# Designing a minibinder against phospholipase A2 inhibitor A1

The target was the C-type lectin domain of phospholipase A2 inhibitor A1 from Bothrops neuwiedi.

Target sequence: LKGSFLIVHKARSFGSGSERMYVTNKEIKNFEALRQICEQADGHIPSPQLENQNKAFANVLERHGKEAYLVVGDSANFTNWAAGEPNKAAGACVKADTHGSWHSASCDDNLLVVCE

Starting binder sequence: DKVDKALKKLEKAFKKLKKKGDFEELKKVLKDFWVNPKKYLTEKQARKLYKLAKKIIKTAEKYPDQKVARRIILMGAAYKQFAEDKFGIDENQ

All structures and binding effects described here were computed, and however reasonable they seem, none was measured.

## Trial 1

The substitutions R71->M/Q81->E/K86->E, all in binder helix 4, were predicted to be beneficial relative to the starting design. R71 had lain against target A41 and D42 and hydrogen-bonded to the backbone of target E116. Methionine gave up that bond and settled against target V23 and A41, a nonpolar patch that plausibly suited its flexible, uncharged chain. Q81 had rested on target R63, whereas E81 formed a salt bridge with target K26. E86 reached target K10, where K86 had lacked a steady partner.

As the pose shifted, binder K27 gained a hydrogen bond to the backbone of target D42, binder K31 met target E19, and binder R70 stopped packing against target Q40. No single substitution could be credited, and all three entered the current lead.

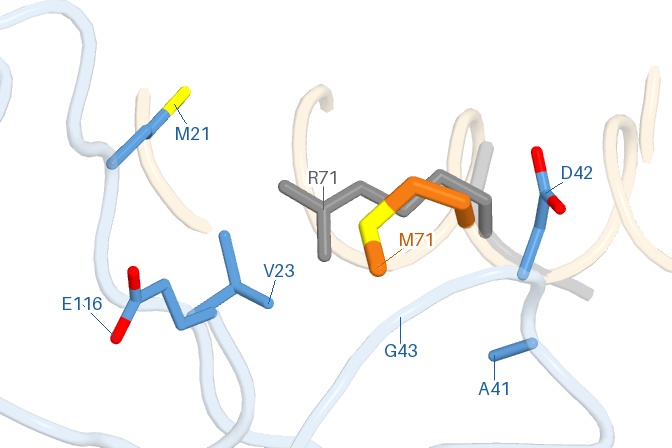
R71->M near target V23, A41, D42 and E116, with the old side chain in gray, the new one in orange and target residues in blue. Only one of the repeated predictions is pictured each time, with dashes for its possible hydrogen bonds; the discussion ignores those that don't recur across predictions.

## Trial 2

Y40->T/L74->V/F82->W gave a far poorer predicted binder than the current lead. Binder Y40 had contacted target S4 and V8, L74 had covered target V23 and N25, and F82 had leaned on target K10 and F14. The variant could not be placed with confidence, so its new contacts were unknown. Shorter, beta-branched residues at 40 and 74 may have left gaps, or tryptophan may have crowded position 82.

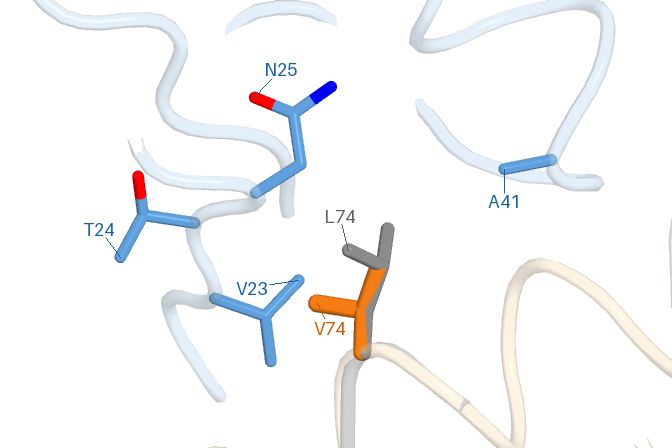
L74->V beside target V23, N25 and A41, with the variant laid onto the earlier pose.

## Trial 3

W34->Y/Y40->Q/K67->Y was predicted to be strongly deleterious. In the current lead, binder W34 touched target A11, Y40 touched target S4 and V8, and K67 lay along target Q40 and D42. No reliable pose emerged for the variant. Smaller side chains at 34 and 40 could have reduced packing, and tyrosine at 67 removed a positive charge beside an acidic target residue.

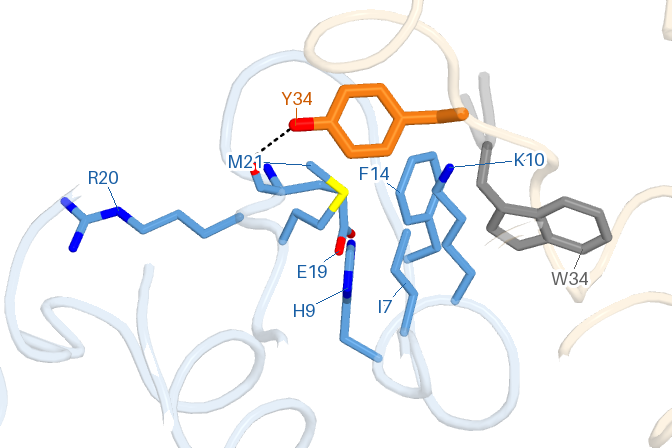
W34->Y with target residues including K10, F14, E19 and M21.

## Trial 4

With E24->K/P37->E/F87->K, the design became a better predicted binder. Binder E24 had sat near the like charge of target D42. K24 made no steady contact, so any benefit there probably came from relieving repulsion. In binder helix 2, P37 had grazed target V8, and E37 brushed target F14 and G15; replacing proline may also have steadied the helix. K87 only skimmed target I7, against which F87 had packed.

In the shifted pose, binder E81 formed a salt bridge with target R63, while binder K31 lost its hold on target E19. The three substitutions, untested separately, were carried forward together.

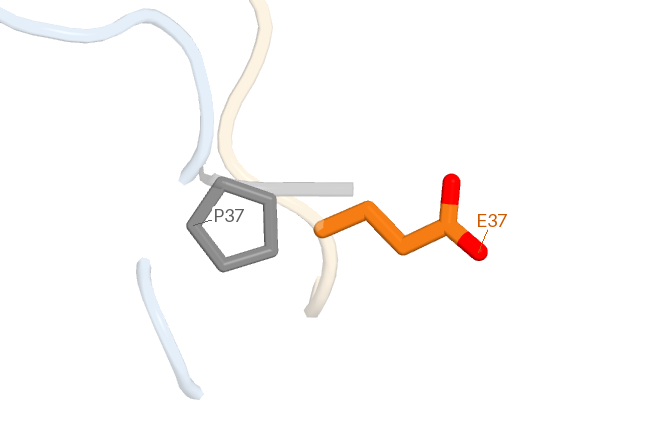
P37->E, with the old binder laid onto the new pose and no target residue close enough to draw.

## Trial 5

The combination V35->I/M71->F/Y79->L was predicted to be highly deleterious. Binder V35 had rested on target E19, M71 on target V23 and A41, and Y79 on target F14 and M21. The variant had no dependable pose. All three new residues were hydrophobic, which suggested that shape mattered too: a rigid ring might not fit where methionine could bend, and leucine lacked the broad face of tyrosine.

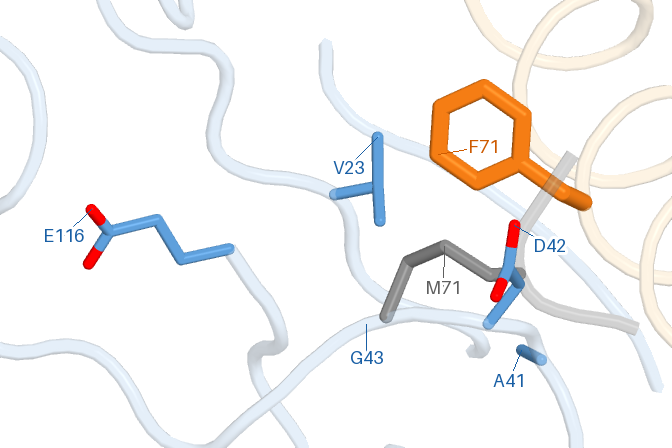
M71->F near target V23, A41, D42 and E116.

## Trial 6

Y40->Q/K67->M/K87->E produced a much poorer predicted binder. Binder Y40 no longer had a steady contact in the current lead, and K87 was only just within reach of target I7, but K67 lay against target Q40 and D42. Methionine kept roughly the length of lysine without its charge, a possible handicap beside D42. With three changes and no trustworthy pose, the cause remained open.

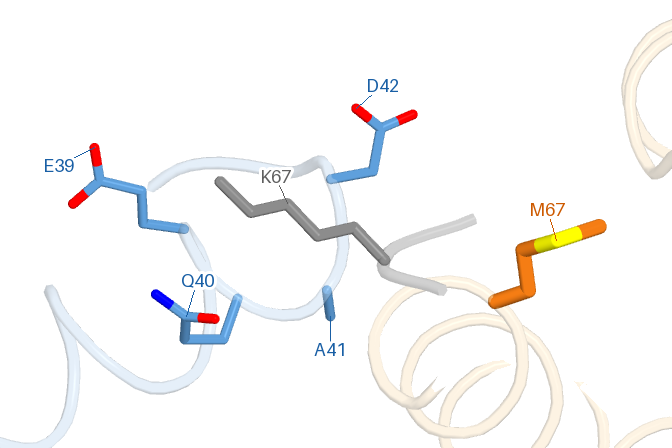
K67->M beside target E39, Q40, A41 and D42, with the variant laid onto the earlier pose.

## Trial 7

On its own, D65->K was predicted to be strongly deleterious. Neither side chain at this binder loop position made a steady target contact, yet the pose moved and binder W34 came away from target M21. The local contacts did not explain the result. Aspartate often stabilizes the start of a helix, so D65 may have helped to position helix 4.

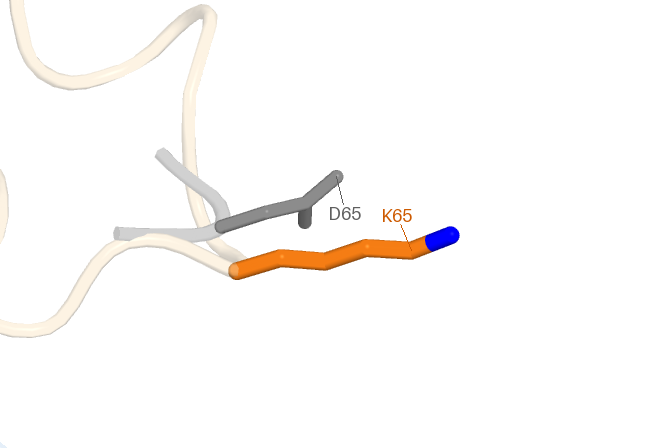
D65->K, with no target residue close enough to draw.

## Trial 8

The single substitution Y79->D made the design a far poorer predicted binder. The ring of binder Y79 had packed against target F14 and M21, and with aspartate the binder could not be confidently positioned. A short, charged side chain would cover little of this nonpolar surface and be costly to bury. This isolated test supported a need for a large, probably aromatic residue, consistent with the leucine variant of trial 5.

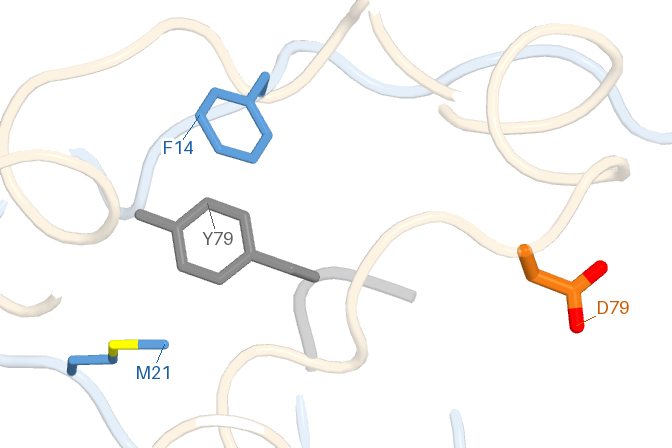
Y79->D beside target F14 and M21, with the variant laid onto the earlier pose.

## Trial 9

L30->Y/K39->Y/M71->H was predicted to be severely deleterious. Binder L30 had been in light contact with target M21, K39 had lain on target F14, and M71 had covered target V23 and A41. The variant's placement was too uncertain to read contacts from. Histidine, like phenylalanine earlier, put a rigid ring at 71 and may have fitted poorly, although either new tyrosine could also have been responsible.

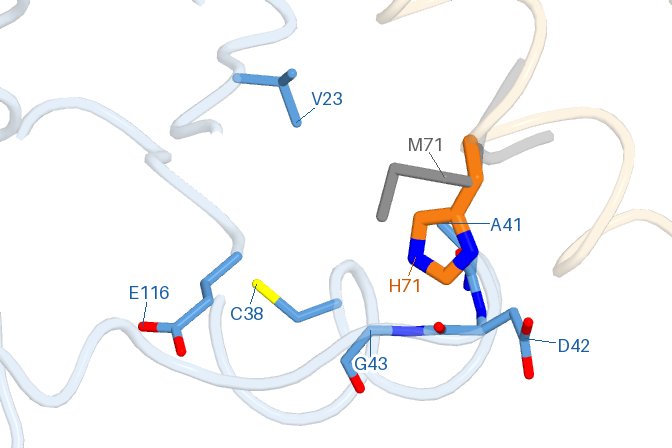
M71->H near target V23, A41, D42 and E116, with the variant laid onto the earlier pose.

## Trial 10

A much poorer predicted binder resulted from K67->R/R70->K/L74->A. Binder R67 kept the contacts of lysine with target Q40 and D42, adding a salt bridge to D42 and a hydrogen bond to the backbone of target E39. However, K70 retained only target A41, where R70 had also touched Q40, and A74 retained target V23 but lost N25. The pose shifted, bringing binder Y40 against target R12. The new polar bonds apparently did not make up for the thinner packing along helix 4.

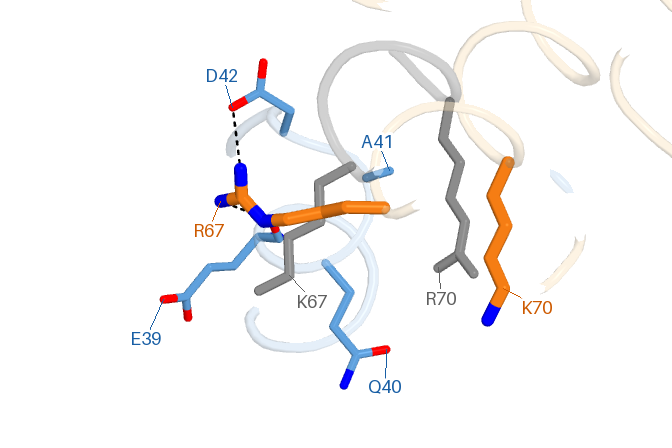
K67->R/R70->K beside target E39, Q40, A41 and D42.

## Trial 11

W34->S/K38->A/K39->M was predicted to be strongly deleterious. Binder W34 had spanned target F14 and M21, while K39 had packed against F14 and K38 had grazed it. Neither S34 nor A38 held a steady contact, and M39 only brushed target L6. In the altered pose, binder V35 also left target E19. Losing the large indole from a hydrophobic patch was a likely contributor, though it was not tested alone.

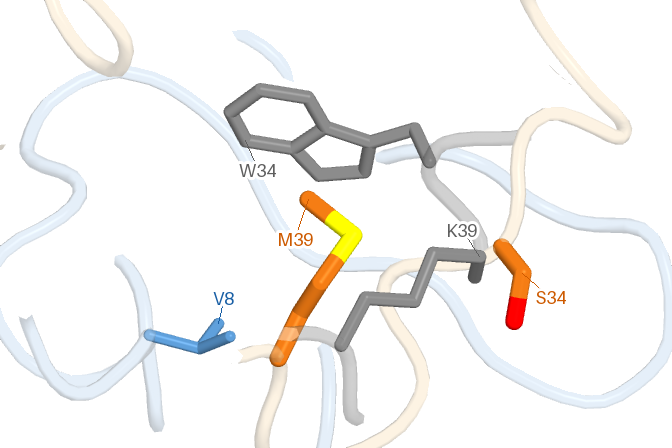
W34->S/K39->M with target V8, the old binder laid onto the new pose.

## Trial 12

The variant F33->A/E37->D/K67->R was a far poorer predicted binder. Binder F33 had packed against target F14, whereas A33 made a backbone hydrogen bond to target E19. D37 lost the light contacts of E37 with target F14 and G15. R67 stayed on target D42 and exchanged packing against Q40 for a salt bridge with E39.

The binder moved, separating its V35 from target E19, its V68 from target D42 and its M71 from target V23. As in trial 10, new polar bonds came with lost packing, which seemed to count for more.

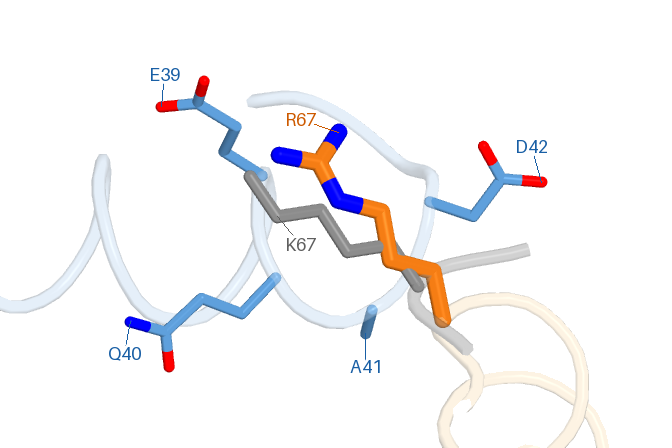
K67->R near target E39, Q40, A41 and D42.

## Trial 13

F33->Y alone was predicted to be deleterious. Binder F33 had rested against target F14, but Y33 found no steady partner, and the shifted pose again parted binder V35 from target E19. The added hydroxyl may have been hard to accommodate in nonpolar surroundings. Together with the alanine variant, this suggested that the position preferred a plain hydrophobic ring.

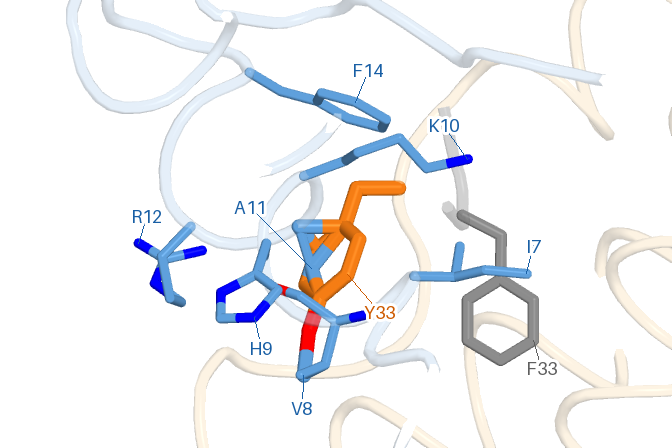
F33->Y with target residues including K10, A11 and F14, the old binder laid onto the new pose.

## Trial 14

L74->A by itself gave a much poorer predicted binder. Binder L74 had reached both V23 and N25 of the target; alanine touched only V23, and the pose shifted. Leucine therefore seemed to fill space that a methyl group could not. This substitution could have accounted for much of the loss in trial 10, and it fitted the result with the shorter valine in trial 2.

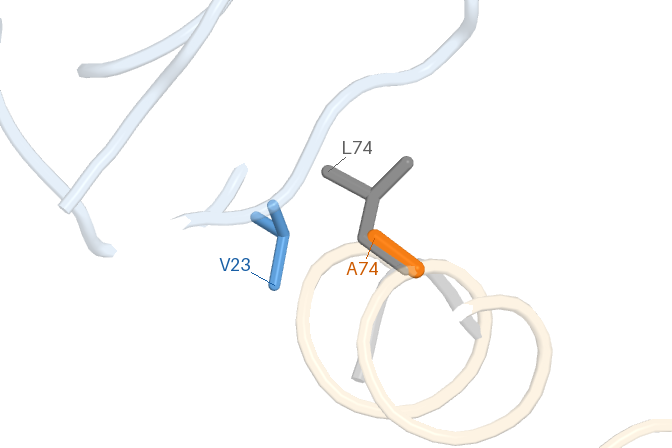
L74->A beside target V23, with the old binder laid onto the new pose.

## Trial 15

M71->R/L74->Y/E81->Q was predicted to be deleterious. Binder R71 kept target A41 and hydrogen-bonded to the backbones of target M21 and E116, but lost the contact of methionine with target V23. Y74 retained target V23 and N25, added A41 and hydrogen-bonded to N25. Q81 traded the salt bridge with target R63 for a hydrogen bond to target K26, and binder Y79 came off target M21.

The added hydrogen bonds apparently did not repay the lost packing and charge pairing. Restoring the starting residues at 71 and 81 agreed with trial 1, but the accompanying tyrosine prevented a clean comparison.

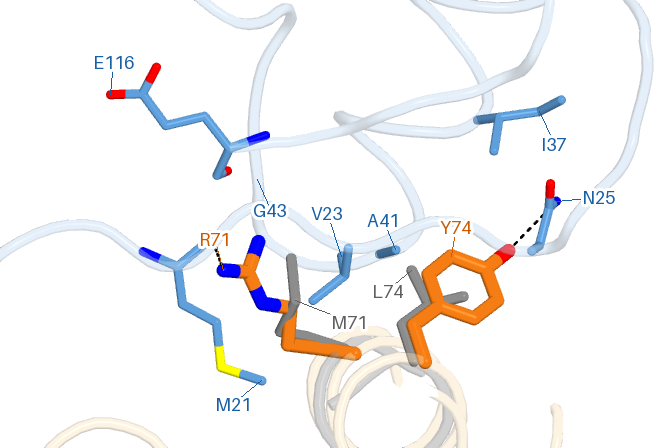
M71->R/L74->Y among target M21, V23, N25, A41 and E116.

## Trial 16

E43->K yielded a better predicted binder. This position in binder helix 3 had no steady target contact before or after the change. The pose nevertheless shifted, and binder E86 gained a salt bridge with target R63. The effect was presumably indirect, perhaps through altered charge balance within the binder, and the contacts did not reveal a mechanism. K43 joined the current lead.

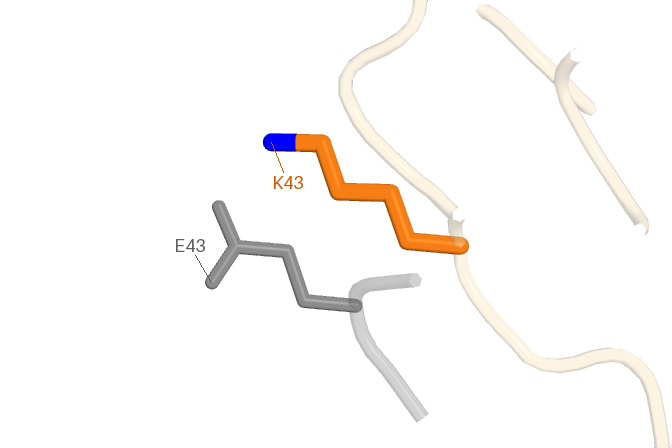
E43->K, with no target residue near enough to be drawn.

## Trial 17

W34->V/K38->L/D85->E was predicted to be highly deleterious. Binder W34 had packed against target M21, and D85 had formed a salt bridge with target R63. Neither replacement kept a steady contact, and position 38 had none before or after. In the new pose, binder E81 paired with target K26 and lost both its packing against target R63 and its hydrogen bond to target H64. Valine was probably too small to stand in for tryptophan, and the longer acid at 85 may have disturbed the geometry around R63.

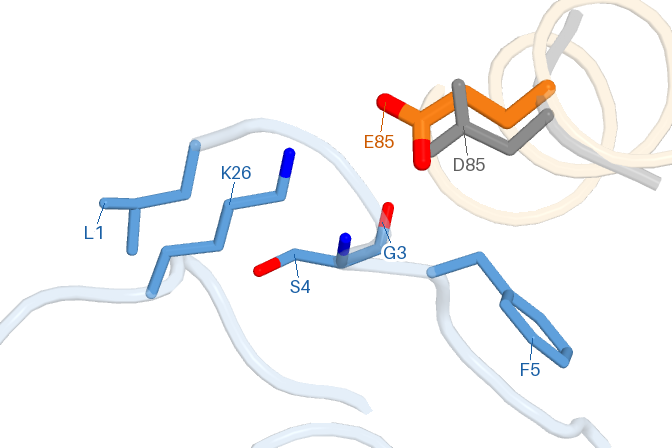
D85->E with target residues including S4, F5 and K26, the old binder laid onto the new pose.

## The final design

The best design came from trial 16 and carried E24->K/P37->E/E43->K/R71->M/Q81->E/K86->E/F87->K. It was a far better predicted binder than the starting design, with a confidently modelled interface.

Final binder sequence: DKVDKALKKLEKAFKKLKKKGDFKELKKVLKDFWVNEKKYLTKKQARKLYKLAKKIIKTAEKYPDQKVARMIILMGAAYKEFAEDEKGIDENQ

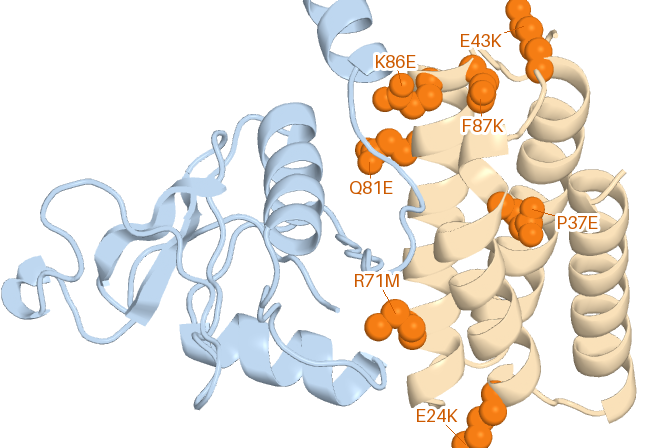
The whole final complex, with the target in pale blue, the binder in pale orange and side chains that differ from the start as orange spheres.

## What this target wants from a binder

The predictions favored well-fitted hydrophobic side chains over target M21 and V23. Binder W34, M75 and Y79 covered M21, while M71 and L74 covered V23 and its neighbors A41 and N25. Single substitutions gave the clearest support to tyrosine at 79, leucine at 74 and, nearby, phenylalanine at 33. The case for tryptophan at 34 and flexible methionine at 71 rested on combined changes.

Around this core, the predictions favored complementary charges. Binder K27 paired with target D42, K67 and V68 packed against it, and R70 hydrogen-bonded to target Q40. Binder E81, D85 and E86 all formed salt bridges with target R63, and E81 also bonded to target H64.

The predictions argued against shrinking the hydrophobic anchors, placing an acid at binder position 79, or trading packing for extra polar bonds, and less certainly against rings at 71 or an acid near target D42. Positions without target contacts needed individual attention: replacing an acid with lysine was predicted to be beneficial at binder position 43 but strongly deleterious at 65.